# Substitutions in a nanobody against a Bacillota polymerase beta nucleotidyltransferase domain-containing protein

Target sequence: MLNIEKIQKEVAPIAQKYGIPRVYLFGSYARGEEKTDSDIDLKVDIQGTKIGLFELSGLRLDLKNRLGVSVDVVTEGGLYENVKNEISKDQVLIYEHKK

Starting nanobody, numbered sequentially along the chain: QVQLVESGGGSVQAGGSLRLSCAASGQTSNINTVGWFRQAPGKEREGVAALRRIQGSTYYADSVKGRFTVSLDNAKNTVYLQMNSLKPEDTALYYCAAVRLYPLKPGDEDEYDYWGQGTQVTVSA

Modelled complex:
Amino acid sequence: MLNIEKIQKEVAPIAQKYGIPRVYLFGSYARGEEKTDSDIDLKVDIQGTKIGLFELSGLRLDLKNRLGVSVDVVTEGGLYENVKNEISKDQVLIYEHKK
Amino acid sequence: QVQLVESGGGSVQAGGSLRLSCAASGQTSNINTVGWFRQAPGKEREGVAALRRIQGSTYYADSVKGRFTVSLDNAKNTVYLQMNSLKPEDTALYYCAAVRLYPLKPGDEDEYDYWGQGTQVTVSA
Repeated sequence: MLNIEKIQKEVAPIAQKYGIPRVYLFGSYARGEEKTDSDIDLKVDIQGTKIGLFELSGLRLDLKNRLGVSVDVVTEGGLYENVKNEISKDQVLIYEHKK
Repeated sequence: QVQLVESGGGSVQAGGSLRLSCAASGQTSNINTVGWFRQAPGKEREGVAALRRIQGSTYYADSVKGRFTVSLDNAKNTVYLQMNSLKPEDTALYYCAAVRLYPLKPGDEDEYDYWGQGTQVTVSA
């Protein structure tokens, strides 16, 4: 059964591969309310980096291939303030790059 | 920075109850998990209980299951450990700990970044 712990384990090597510094999980998987058709919702923090669409698409596709579930990836800077505020209430940090 | 302050420790006879408090202050909005740990004299520190804030899931060591309950008061930024049916073996210095990154092993002290100073619990026979 897919859960936040499996998502976290698979995200780590992929985020490292693409140089993504932080990944948050939000939505139904973060709340433990997922159904069999639920998408994985990820927010990445890429402010001040050179990360672009290649790295974000790579994260999305690699994770889908490993988990067999559709993945949506958004960035902090691409969100309206009210959406950003709603996500921040239930987001869960699942990856942070350590120096 | 996050500061954690434990309170509520003390002495009690076996079979009694105590409630420990862990008050969090500072930049607490991103804390995912708060855990309780204990260290008896001559022993290694061990995980006792933990609560994941967003998921609501809890962890308890086998030695305390059914006797201890962890809970959260969001309004006070405070996590409680209710300890019932206390035994002399529960005598220890109890620590509150917190972490932002989702912990795979919430009973493992290495998962936690922020630590309180500890509060003493003494259970007499």

All structures and binding effects described here are computed predictions, not measurements.

## Leu101→Glu

Problem: Is Leu101→Glu in the binder's CDR3 likely to hurt the interaction?

Solution: Yes, it likely hurts a great deal, so the starting design remains the current lead. Leucine rests against target Leu93, Ile94 and Tyr95, whereas the glutamate variant has no reliable modelled placement. This hydrophobic stretch probably cannot compensate a charged group for losing its surrounding water.

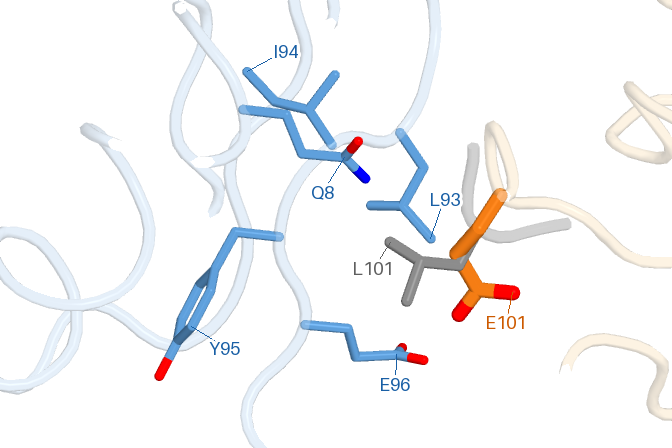
Leu101→Glu is overlaid on the earlier pose, with the old side chain gray, the new one orange and target Leu93, Ile94 and Tyr95 blue. Here and below, any dashes link polar atoms that lie close in one sampled model; the text counts only contacts that most of the models share.

## Ile54→Val + Tyr102→Arg

Problem: Does Ile54→Val in CDR2 with Tyr102→Arg in CDR3 make a stronger binder than the current lead, or a weaker one?

Solution: A far weaker one is predicted, and both are dropped. Binder Ile54 touches target Asp90 and Val92. Binder Tyr102 lies against target Ile4, Glu5, Gln8 and Val92, hydrogen-bonds to Glu5, and uses its backbone to bond with Gln8 and the Leu93 backbone. The variant cannot be placed with confidence. Disturbing the tyrosine's network is a plausible cause, though the pair does not isolate it.

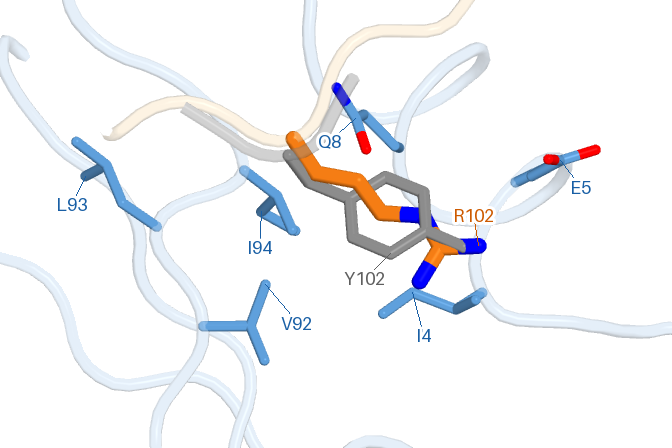
Tyr102→Arg is shown with target Ile4, Glu5, Gln8 and Val92.

## Arg100→Tyr

Problem: Arg100→Tyr in CDR3: keep or toss?

Solution: Keep; predicted binding improves, making this the current lead. Arginine forms a salt bridge with target Glu96, while tyrosine only grazes target Leu93. These contacts do not explain the gain, but they suggest the salt bridge is dispensable.

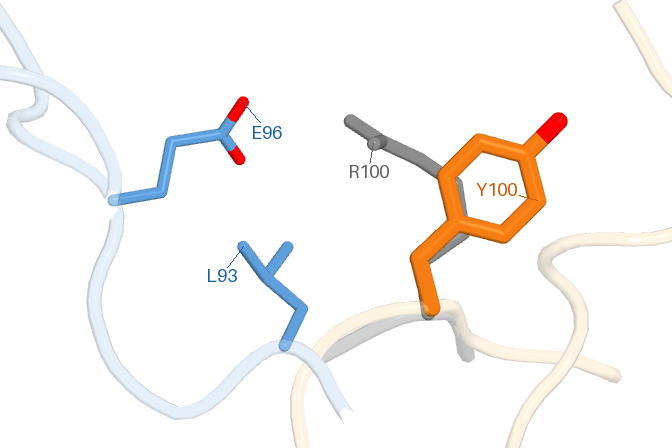
Arg100→Tyr is shown with target Leu93 and Glu96.

## Ile54→Leu + Tyr102→Ile

Problem: Will Ile54→Leu + Tyr102→Ile let the binder engage the target more strongly?

Solution: No, far less strongly in the prediction, so the lead stands. No dependable complex emerges. Leucine reshapes the side chain beside target Asp90 and Val92, and isoleucine lacks the ring and hydroxyl that tyrosine offers near target Ile4 and Glu5. Either substitution could be responsible.

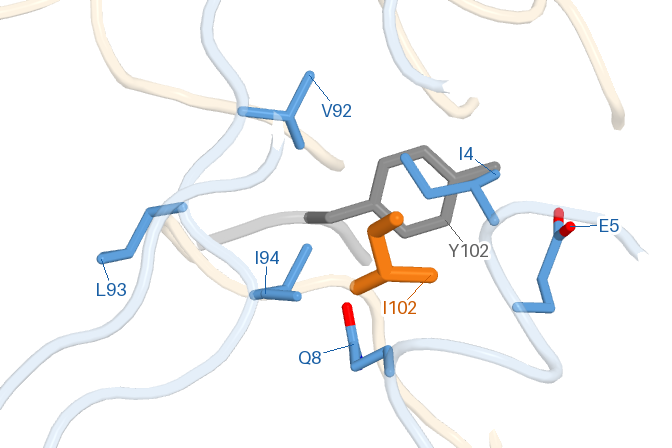
Tyr102→Ile is shown with target Ile4, Glu5, Gln8 and Val92.

## Asn32→Thr + Ile54→Val

Problem: Is Asn32→Thr in CDR1, together with Ile54→Val, likely to hurt the interaction?

Solution: No, it is predicted to help, and both join the current lead. Asparagine only brushes target Val92, whereas threonine settles against it, perhaps because its methyl group suits a nonpolar neighbour. Binder Val54 retains the contacts with target Asp90 and Val92 and adds target Arg31. This variant alone cannot divide the credit.

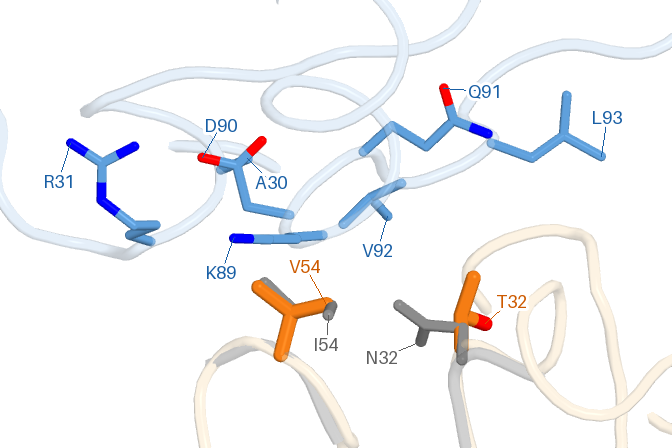
Asn32→Thr + Ile54→Val is shown with target Arg31, Asp90 and Val92.

## Leu104→Lys

Problem: Which better describes the CDR3 variant Leu104→Lys: a stronger binder than the current lead, or a weaker one?

Solution: A stronger binder, as modelled, and it becomes the lead. Leucine lies against target Glu5, Gln8 and Lys9, while lysine makes no lasting contact. Those target residues are all polar, so leaving them open to water may be better than covering them with a hydrophobic group.

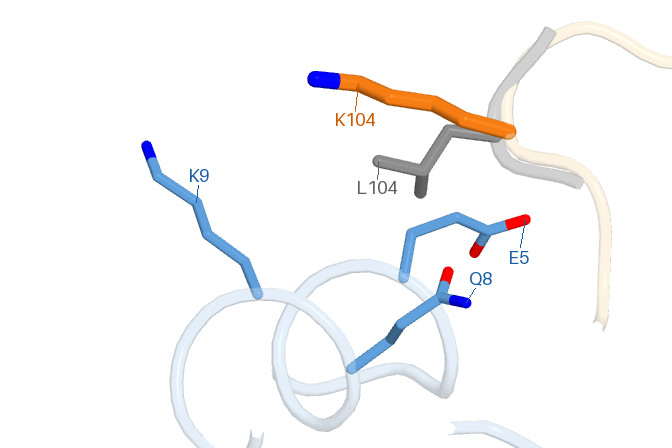
Leu104→Lys is shown with target Glu5, Gln8 and Lys9.

## Tyr100→Arg

Problem: Tyr100→Arg: keep or toss, binding-wise?

Solution: Either. Predicted binding is about the same, and the lead retains tyrosine. Both side chains merely skim target Leu93, and the original salt bridge does not return. Tyrosine's earlier advantage therefore seems to depend on the rest of the binder.

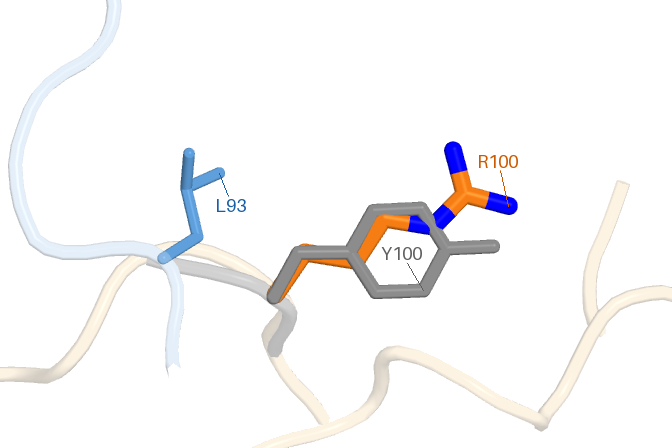
Tyr100→Arg is shown with target Leu93.

## Ser29→Phe + Lys104→Leu

Problem: Will Ser29→Phe in CDR1, with Lys104→Leu, let the binder engage more strongly?

Solution: No, much less strongly by prediction, and neither is kept. Phenylalanine presses on target Ser88, which serine hardly reaches, and leucine regains target Glu5, Gln8 and Lys9. Elsewhere, binder Val54 trades target Asp90 for Ile4, and binder Gln55 loses its hydrogen bond to the target Ala30 backbone. The added packing may come at the price of shifting CDR2, though each substitution's share is unknown.

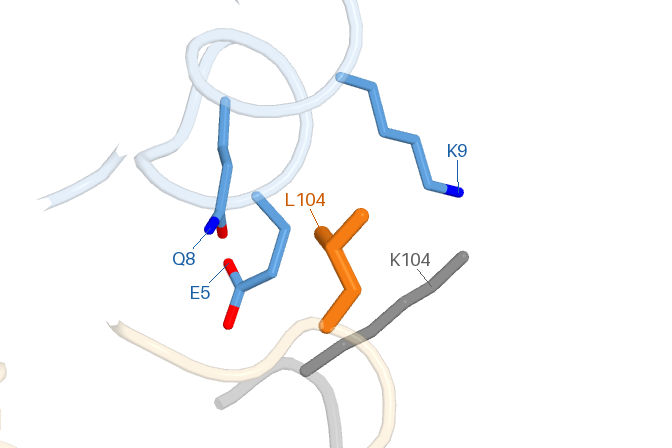
Lys104→Leu is shown with target Glu5, Gln8 and Lys9.

## Ser29→Gly + Tyr102→Ser

Problem: Is Ser29→Gly + Tyr102→Ser likely to harm the interaction?

Solution: Yes, severe harm is expected, so the lead is unchanged. The variant finds no convincing position on the target. Binder Ser29 has only a glancing contact with target Ser88, so the likelier cause is at binder position 102, where serine seems too small to span target Ile4, Glu5 and Val92.

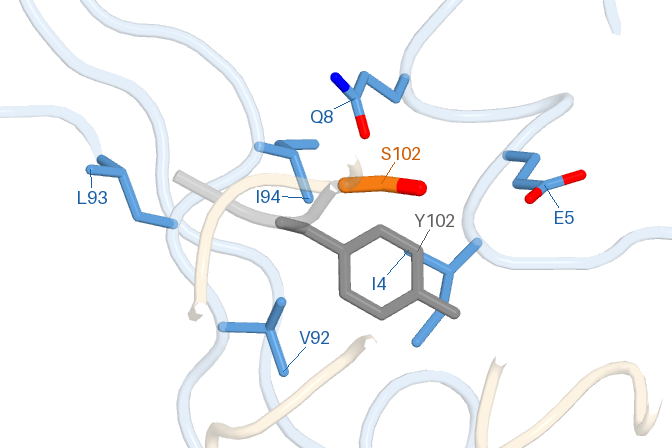
Tyr102→Ser is shown with target Ile4, Glu5, Gln8 and Val92.

## Thr32→Phe + Val54→Leu

Problem: Is the Thr32→Phe + Val54→Leu variant a stronger binder than the current lead, or a weaker one?

Solution: A much weaker one in the model, and it is set aside. Threonine and valine both sit against target Val92, but with their replacements the binding arrangement is uncertain. Two larger side chains may crowd the same spot.

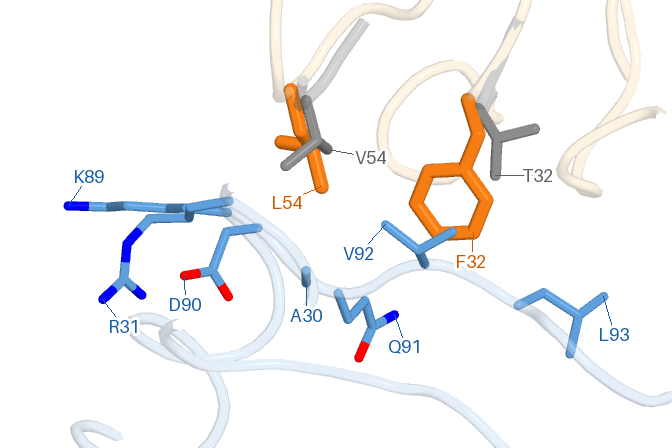
Thr32→Phe + Val54→Leu is overlaid on the earlier pose beside target Arg31, Asp90 and Val92.

## Arg52→Lys + Leu101→Tyr

Problem: Arg52→Lys in CDR2 with Leu101→Tyr: keep or toss?

Solution: Toss; predicted binding worsens sharply. The lead has a salt bridge from Arg52 to target Glu5 and rests Leu101 on target Leu93, Ile94 and Tyr95, while the variant yields no trustworthy complex. Lysine keeps the charge with less reach, and tyrosine adds bulk and a hydroxyl. Either could spoil the fit.

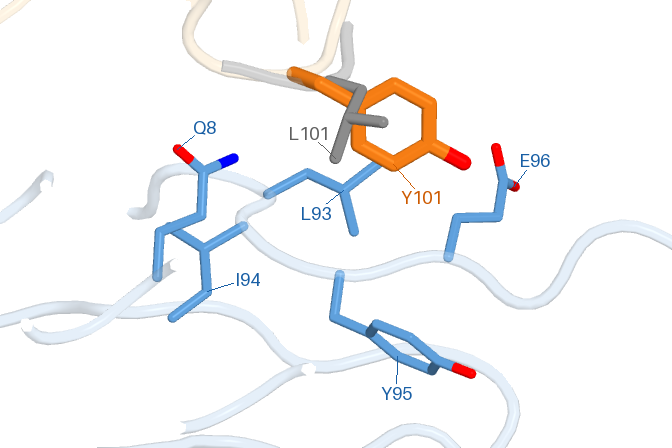
Leu101→Tyr is overlaid on the earlier pose beside target Leu93, Ile94 and Tyr95.

## Thr32→Tyr

Problem: Will Thr32→Tyr let the binder hold the target more strongly?

Solution: No, far less strongly as computed, so threonine stays. Its contact with target Val92 gives way to an uncertain placement of the whole binder. Here one large ring is enough to do the damage, suggesting limited room, which also fits the earlier phenylalanine variant.

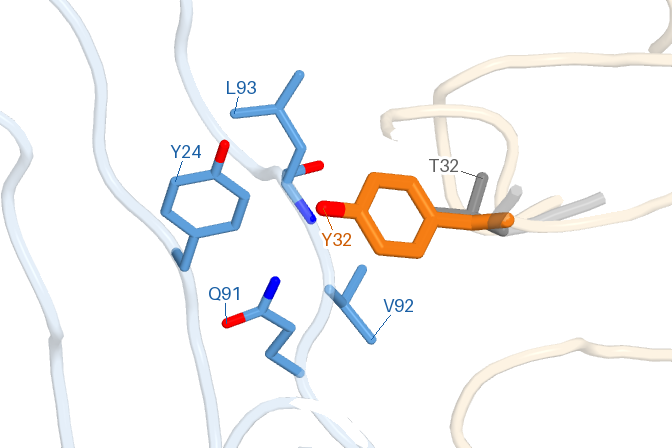
Thr32→Tyr is shown with target Tyr24, Gln91, Val92 and Leu93.

## Val54→Ile

Problem: Is Val54→Ile likely to hurt the interaction?

Solution: No, predicted binding stays about the same, and the lead keeps valine. Both beta-branched side chains contact target Arg31, Asp90 and Val92. Since this reversal matters little, Asn32→Thr probably supplies most of the earlier paired gain.

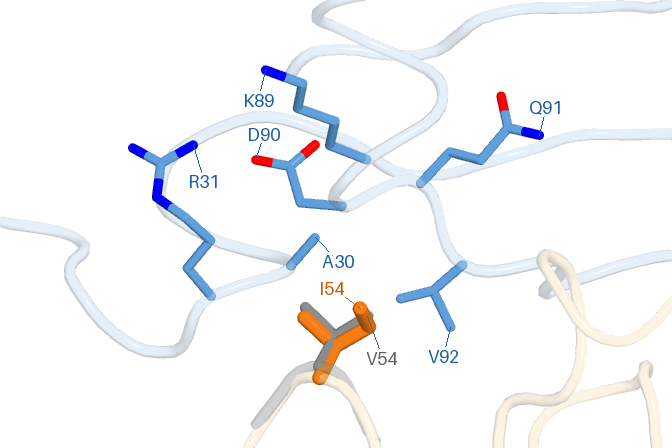
Val54→Ile is shown with target Arg31, Asp90 and Val92.

## Leu101→Ile

Problem: Which better describes Leu101→Ile: a stronger binder than the current lead, or a weaker one?

Solution: A weaker one is predicted, so leucine stays. Isoleucine holds on to target Leu93 and picks up Glu96, but loses Ile94 and Tyr95. Although the two side chains are equal in size, branching closer to the backbone appears to fit this hydrophobic strand less well.

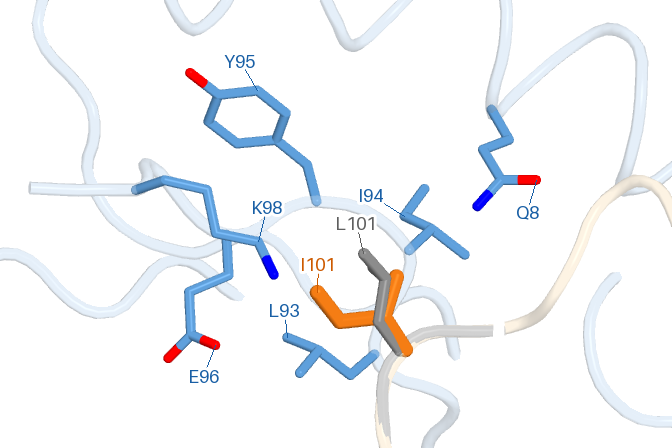
Leu101→Ile is shown with target Leu93, Ile94, Tyr95 and Glu96.

## Tyr102→His

Problem: Tyr102→His: keep or toss?

Solution: Either. Modelled binding is essentially unaffected, and tyrosine remains. Histidine preserves the contacts with target Ile4, Glu5 and Val92 and the hydrogen bonds to Glu5, Gln8 and Leu93, and also leans on Gln8. A flat ring able to donate a hydrogen bond may be what counts, a combination that arginine, isoleucine and serine lack.

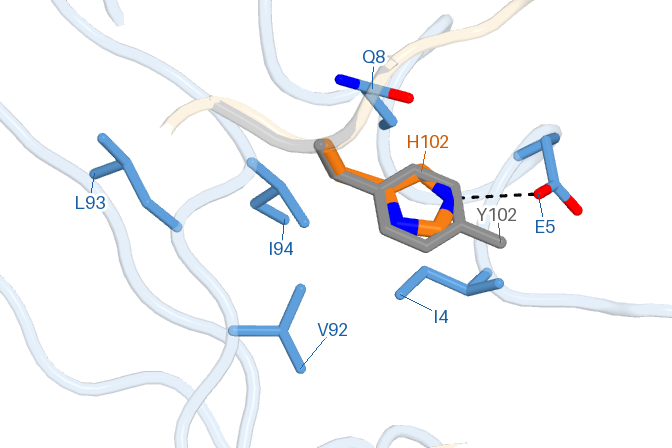
Tyr102→His is shown with target Ile4, Glu5, Gln8, Val92 and Leu93.

## Ser29→His

Problem: Will Ser29→His let the binder engage the target more strongly?

Solution: No, about as strongly in the prediction, so serine stays. Both residues only just reach target Ser88, probably leaving the ring little to contribute.

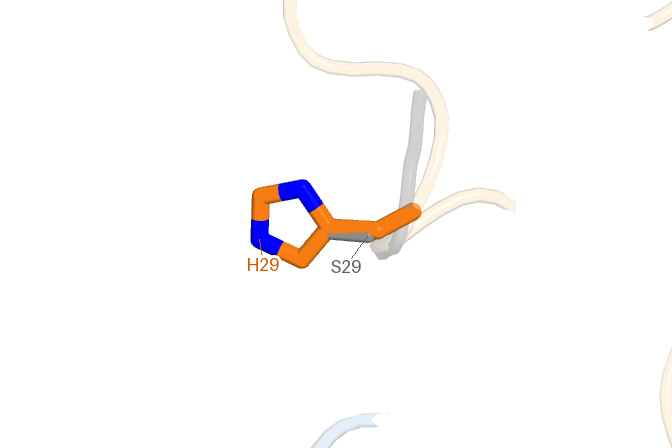
Ser29→His is shown with no target residue close enough to draw.

## Ser29→Asn

Problem: Is Ser29→Asn likely to hurt the interaction?

Solution: No, it is expected to stay much the same, and the lead is unchanged. Serine's faint touch on target Ser88 disappears, and asparagine finds no steady partner, suggesting that this contact matters little.

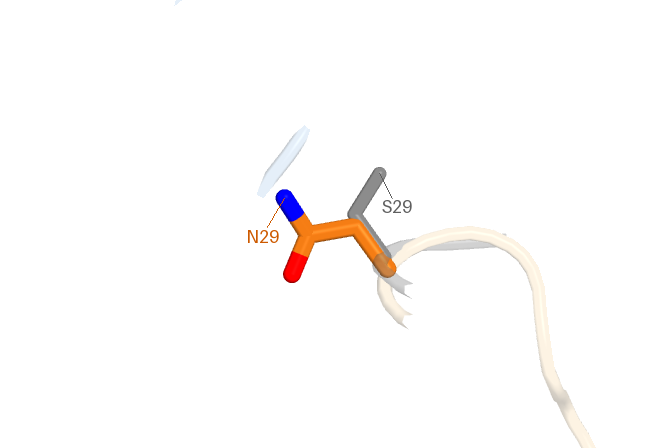
Ser29→Asn is shown with no target residue near enough to include.

## What the predictions favor

The best design carries Asn32→Thr + Ile54→Val + Arg100→Tyr + Leu104→Lys. It is predicted to bind far better than the start, with a confidently modelled interface.

Final sequence: QVQLVESGGGSVQAGGSLRLSCAASGQTSNITTVGWFRQAPGKEREGVAALRRVQGSTYYADSVKGRFTVSLDNAKNTVYLQMNSLKPEDTALYYCAAVYLYPKKPGDEDEYDYWGQGTQVTVSA

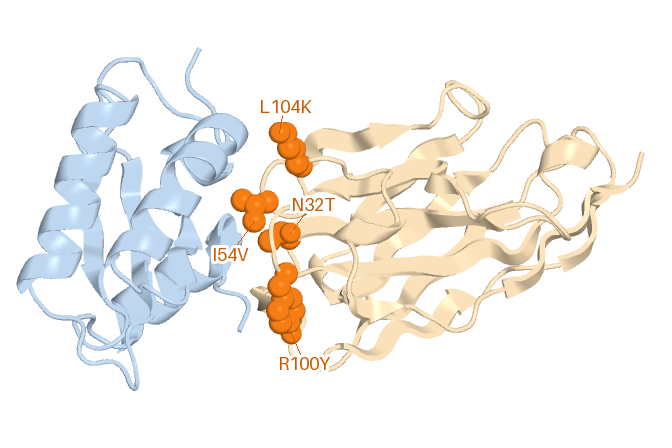
The final complex shows the target in pale blue, the binder in pale orange and the substituted side chains as orange spheres.

The predictions favor a binder that grips both the target's Val92–Tyr95 strand and the helix bearing Ile4, Glu5 and Gln8. In CDR3, leucine at 101 covers the hydrophobic strand, and a hydrogen-bonding ring at 102, tyrosine or histidine, links strand and helix.

Around target Val92, they favor compact, beta-branched binder residues: threonine at 32 and valine or isoleucine at 54. Polar contacts complete the modelled interface, with binder Arg52 pairing with target Glu5, binder Gln55 with the target Ala30 backbone, and binder Asn30 with target Gln91. Lysine is preferred to leucine at binder position 104 despite making less contact. Position 29 accepts serine, histidine or asparagine, and position 100 accepts tyrosine or arginine in the final design.

The predictions argue against glutamate or isoleucine at binder position 101 and a bulky aromatic at 32. Less directly, since the evidence comes from paired substitutions, they also discourage giving up the ring at 102.